# A minibinder against the strands of a Leviviricetes coat protein

The target was a coat protein from the Leviviricetes, a class of RNA bacteriophages. The site lay mainly on its N-terminal strands, which offer threonines, small hydrophobic side chains and accessible backbone.

Target sequence: MAFGATITITVNAVAQVLNRINQDAYGSEWLLRTTTEEYRCKIRHSSESNPKDVDPRLRGMDRHNVELTHTVFATATTPQIVRQAYSIYRVSPGDDMTAAKNFVDGFTSFIDGSSVQTDVLAWLS

Starting binder, 91 residues: SILALAEAVEDWIEREEERSAADALRKARERAEREGGLEGLAKVNKFMQSFLKTLALNQPELAAEMRREFQPALDESNREVERMRRRARHQ

Every structure and binding outcome here was computed, and none was measured. Each mutant was built from, and compared with, the best design so far, called the working design.

## Helix 3 and its neighbours

With F47->E/L55->I, the binder was predicted to grip far more loosely than the starting design. Binder F47 had lain against target T8, T10 and A15, with a backbone hydrogen bond to A13, whereas L55 only grazed target V17. No reliable complex emerged, plausibly because a charge replaced the ring.

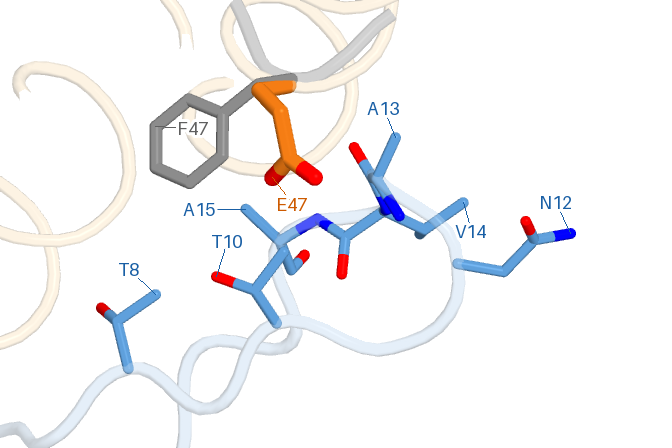
F47->E overlaid on the earlier pose near target T8, T10, A13 and A15, with the old side chain gray, the new one orange and target residues blue. The close-ups each come from a single predicted structure, whose polar contacts are dashed; some don't hold up in repeat predictions, and the text doesn't count them.

R19->I/T54->S greatly weakened predicted binding. Binder R19 had rested on target M1, while T54 hydrogen-bonded to the target's A15 backbone and touched V17 and L32. The mutant had no dependable placement, leaving the cause unresolved.

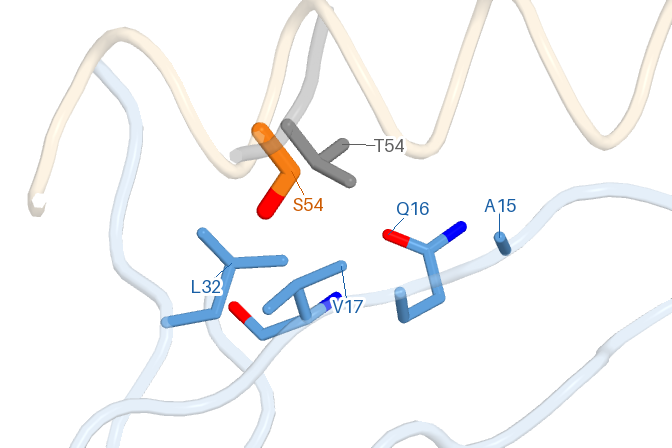
T54->S overlaid on the earlier pose near target A15, V17 and L32.

S20->D/T54->S/R85->E made modelled binding weaker. Binder D20 kept serine's hydrogen bond to the target's T8 backbone and added packing against I7 and T8. S54 bonded to the backbone of target V17 instead of A15 and lost L32, while position 85 stayed clear of the target. These exchanges did not obviously explain the decline.

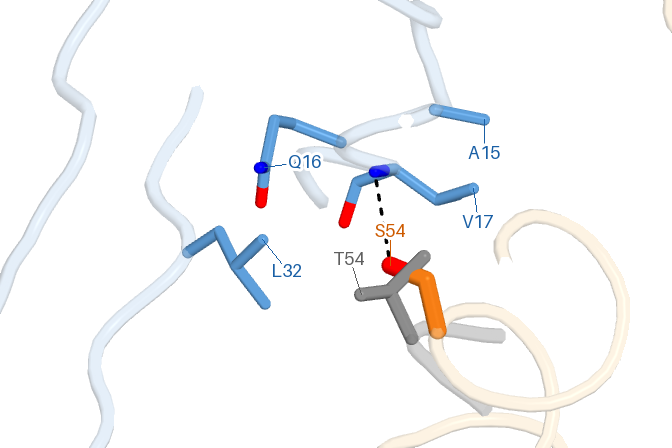
T54->S beside target A15, V17 and L32.

The F51->Y/L52->V mutant was predicted to bind better and became the working design. Binder Y51 covered target A15 and V17 just as phenylalanine had, and neither residue at 52 made lasting contact. The contacts therefore left the gain unexplained.

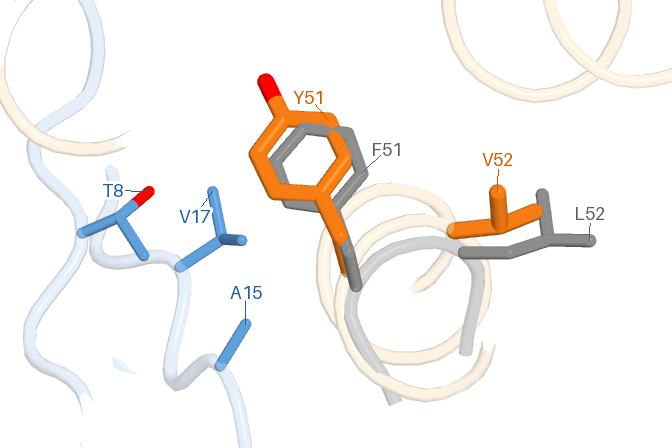
F51->Y/L52->V with target T8, A15 and V17.

## The loop leading into helix 2

Between the working design and E18->F/R19->E/F47->K, prediction favored the working design by far. Binder E18 had hydrogen-bonded to target T6 and T8, and R19 had touched M1. The mutant found no convincing position, and a charge replacing F47 was again a likely contributor.

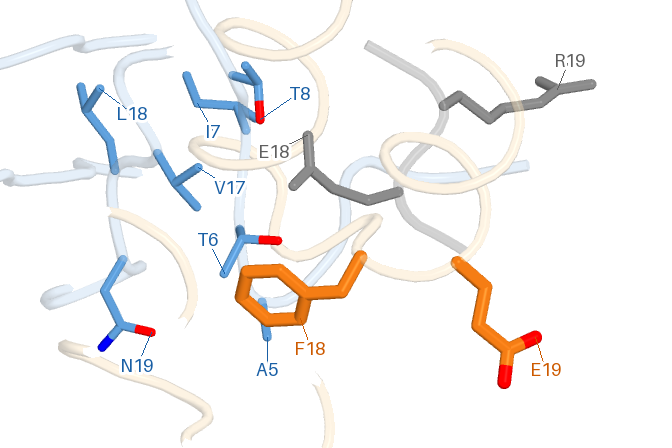
E18->F/R19->E overlaid on the earlier pose near target T6, I7 and T8.

Once E18->F/S20->D/T54->S was made, the expected grip tightened, and all three were carried forward. Binder F18 gave up glutamate's hydrogen bonds but lay against target T6. D20 kept the bond to target T8 and reached I7, while S54 held target V17 but released A15 and L32. Binder Y51 also gained target T8, and K46 lost its bond to target N12.

D20 and S54 had fared worse alongside R85->E, so a ring on threonine's methyl group may have helped here, although the background had also changed.

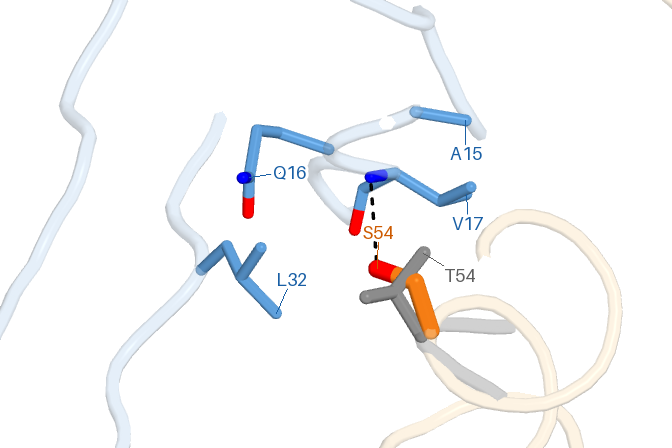
T54->S with target A15, Q16, V17 and L32.

## The flanks of the interface

K46->L/S50->F sharply weakened predicted binding, leaving no credible complex. Binder K46 had lain along target A13 and V14, and S50 had touched V14 while hydrogen-bonding to the A15 backbone. Phenylalanine cannot supply that side-chain bond and probably crowded the strand.

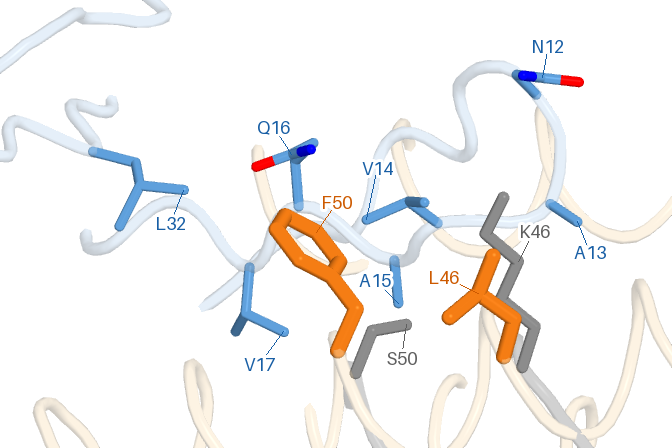
K46->L/S50->F overlaid on the earlier pose near target A13, V14 and A15.

E17->I/N58->E made computed binding much weaker. Binder E17 had only brushed target M1, and N58 had rested on target N19. With no trustworthy model of the mutant, these modest contacts did little to explain the loss.

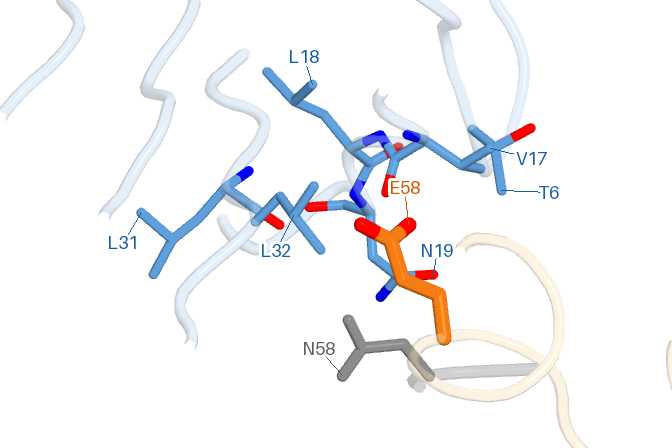
N58->E overlaid on the earlier pose near target V17, N19 and L32.

The K43->L/S54->F mutant was predicted to bind far worse and could not be placed reliably. Binder K43 had touched target A13, and S54 had bonded to the target's V17 backbone. A ring replacing a small hydroxyl residue so close to the strand probably did not fit.

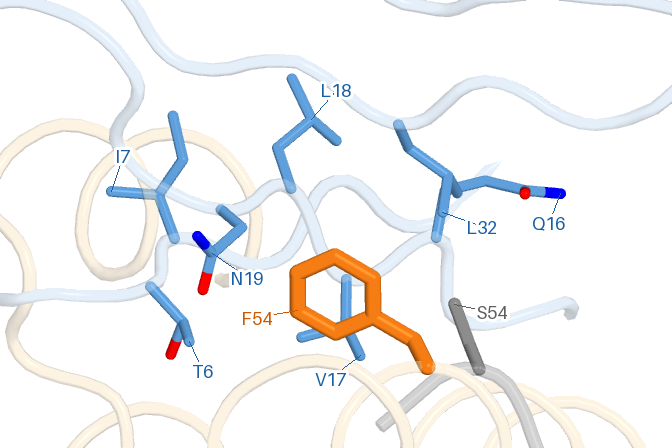
S54->F overlaid on the earlier pose near target Q16, V17 and L32.

Set against R19->I/K46->A, the working design was the better predicted binder. Binder I19 packed against target M1, which arginine by then only skimmed, but A46 lost target V14 and scarcely reached A13. Lysine's long aliphatic stem may have mattered more than the added contact.

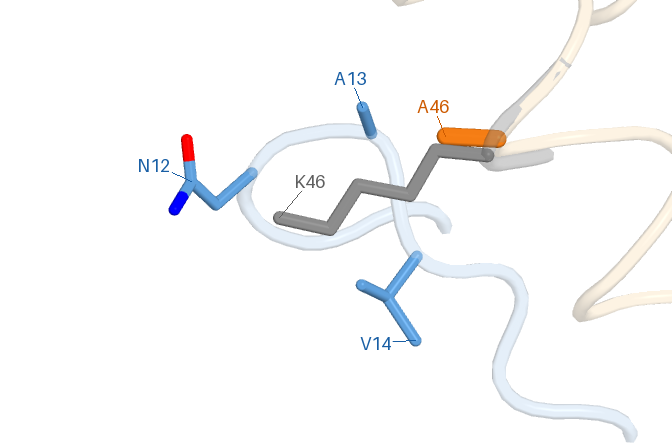
K46->A beside target N12, A13 and V14.

With A24->S/K46->Y, the modelled grip became far looser, and no dependable complex formed. Binder A24 had only grazed target T10. Tyrosine perhaps could not follow target A13 and V14 as flexible lysine had, though the serine may have contributed.

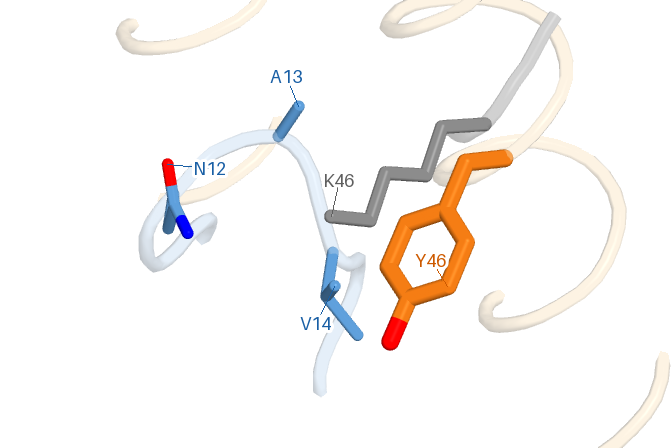
K46->Y overlaid on the earlier pose near target N12, A13 and V14.

## The surface around target T8 and T10

D20->Y/A24->Y greatly weakened predicted binding and left the placement uncertain. Binder D20 had touched target I7 and bonded to the T8 backbone, with A24 just reaching T10. Two large rings may have held helix 2 off the strand.

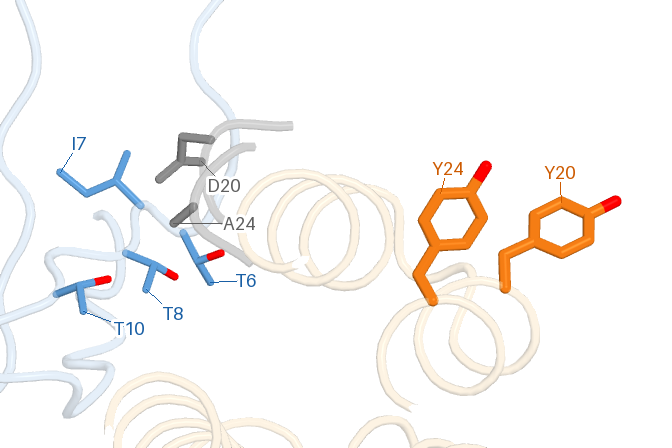
D20->Y/A24->Y overlaid on the earlier pose near target I7, T8 and T10.

F47->T/Y51->F made expected binding far weaker, with no convincing complex. Together the binder's two rings had covered target T8, T10, A15 and V17. Phenylalanine at 51 had supported docking in the starting design, so shrinking F47 was the likelier cause.

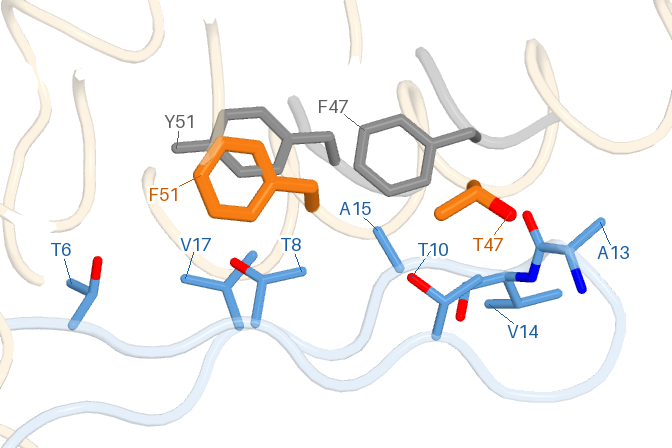
F47->T/Y51->F overlaid on the earlier pose near target T8, T10, A15 and V17.

The A24->S/F47->L mutant was also predicted to bind far worse, again without a reliable position. Leucine kept binder position 47 hydrophobic, but perhaps could not span target T8, T10 and A15 like a flat ring. The accompanying serine near target T10 prevented a clean attribution.

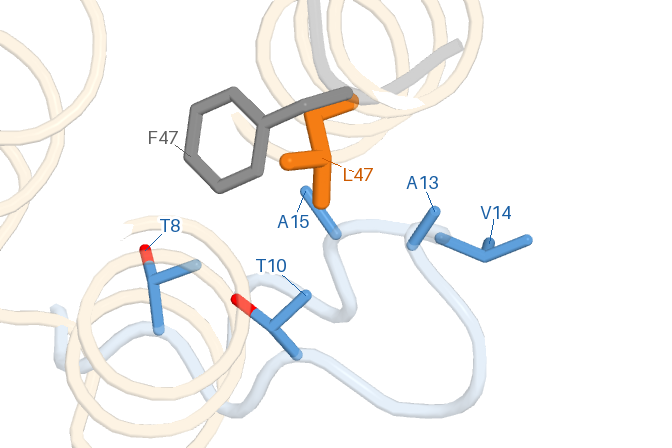
F47->L overlaid on the earlier pose near target T8, T10 and A15.

Of the working design and E17->G/A28->F, the mutant was the better predicted binder, and both mutations were kept. Binder A28 had made no lasting contact, whereas F28 reached target T10 and A13, plausibly extending the nonpolar patch beside F47. G17 gave up a faint touch on target M1, and binder K46 regained its bond to the target's N12 backbone. Neither mutation was tested alone.

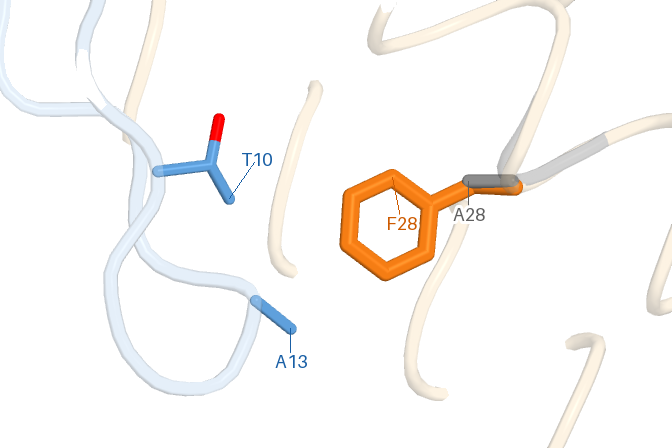
A28->F beside target T10 and A13.

## The face of helix 3 along the strand

Once S50->R/S54->R was made, the predicted grip was far looser and no credible complex remained. The binder's serines had hydrogen-bonded to the backbone of target A15 and V17. Arginine can also donate such bonds, but was probably too long for this close approach.

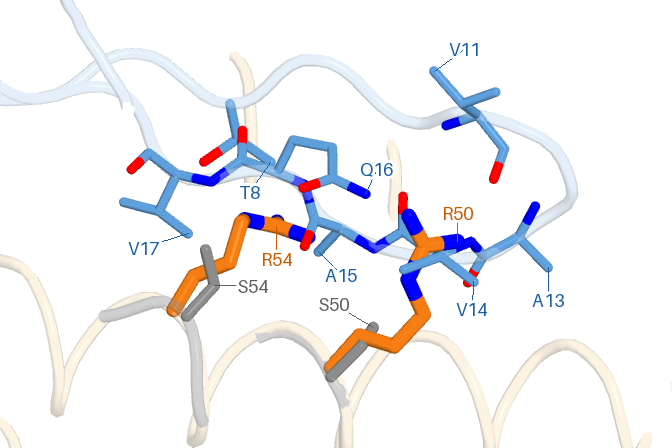
S50->R/S54->R overlaid on the earlier pose near target V14, A15 and V17.

Y51->S/L55->I/L57->F greatly weakened modelled binding, although a complex still formed. Binder S51 scarcely reached target A15, where tyrosine had covered T8, A15 and V17. I55 packed against target V17, and F57 touched target R33 and T34 instead of L32.

Elsewhere, binder F18 gained target V17 and D20 gained T8, but F47 lost T8 and Q59 lost T6 and its bond to N19. New peripheral contacts apparently could not replace a central ring.

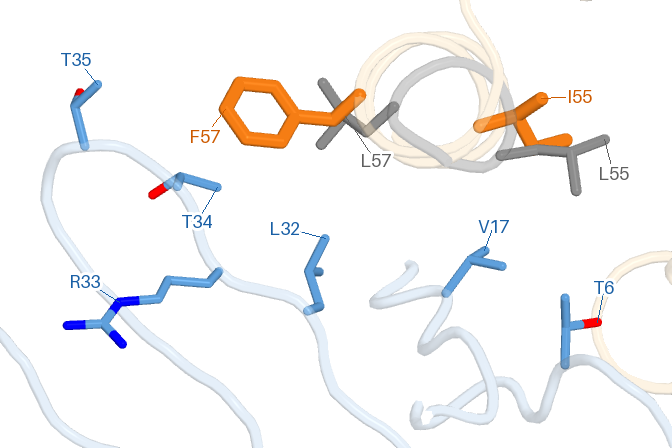
L55->I/L57->F with target V17, L32, R33 and T34.

F28->W/S50->L made predicted binding far weaker, with no dependable placement. Tryptophan enlarged the binder's ring over target T10 and A13, while leucine removed the hydroxyl facing the target's A15 backbone. The loss matched other bulky replacements of S50, though either mutation could have been responsible.

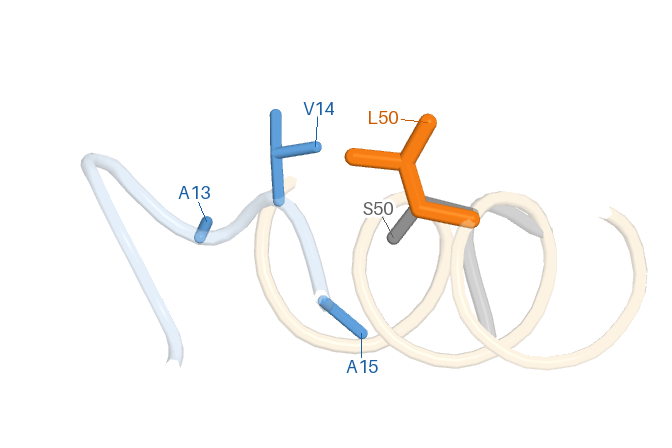
S50->L overlaid on the earlier pose near target A13, V14 and A15.

## The interface as a whole

The best design carried E17->G/E18->F/S20->D/A28->F/F51->Y/L52->V/T54->S. It was predicted to bind far better than the start, with a confidently modelled interface.

Final binder: SILALAEAVEDWIEREGFRDAADALRKFRERAEREGGLEGLAKVNKFMQSYVKSLALNQPELAAEMRREFQPALDESNREVERMRRRARHQ

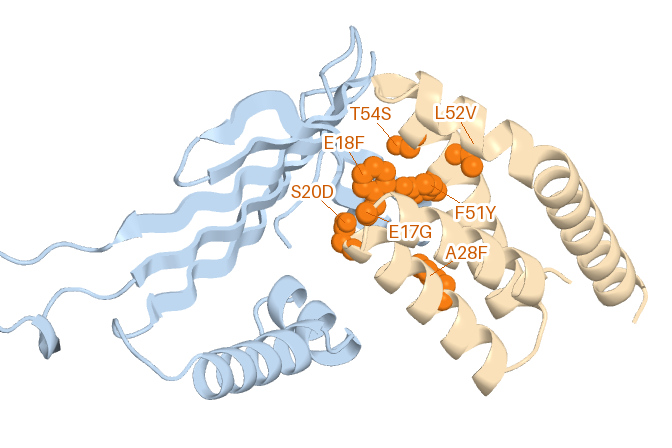
The final complex, with the target pale blue, the binder pale orange and side chains that differ from the start as orange spheres.

The predictions favored aromatic rings over the target's small side chains: binder F47 on T8, T10 and A15, and Y51 on T8, A15 and V17, extended by F18 on T6 and F28 on T10 and A13. They also favored short polar residues at binder positions 20, 50 and 54, bonding to the backbone of target T8, A15 and V17 respectively, and lysine at 46 along target N12 to V14.

Because mutations came in groups, these preferences remain inferences. The changes to avoid, by these predictions, were losing the ring at 47 or 51, replacing K46, and putting bulk at 20, 50 or 54, where the binder's helices approach the target's backbone.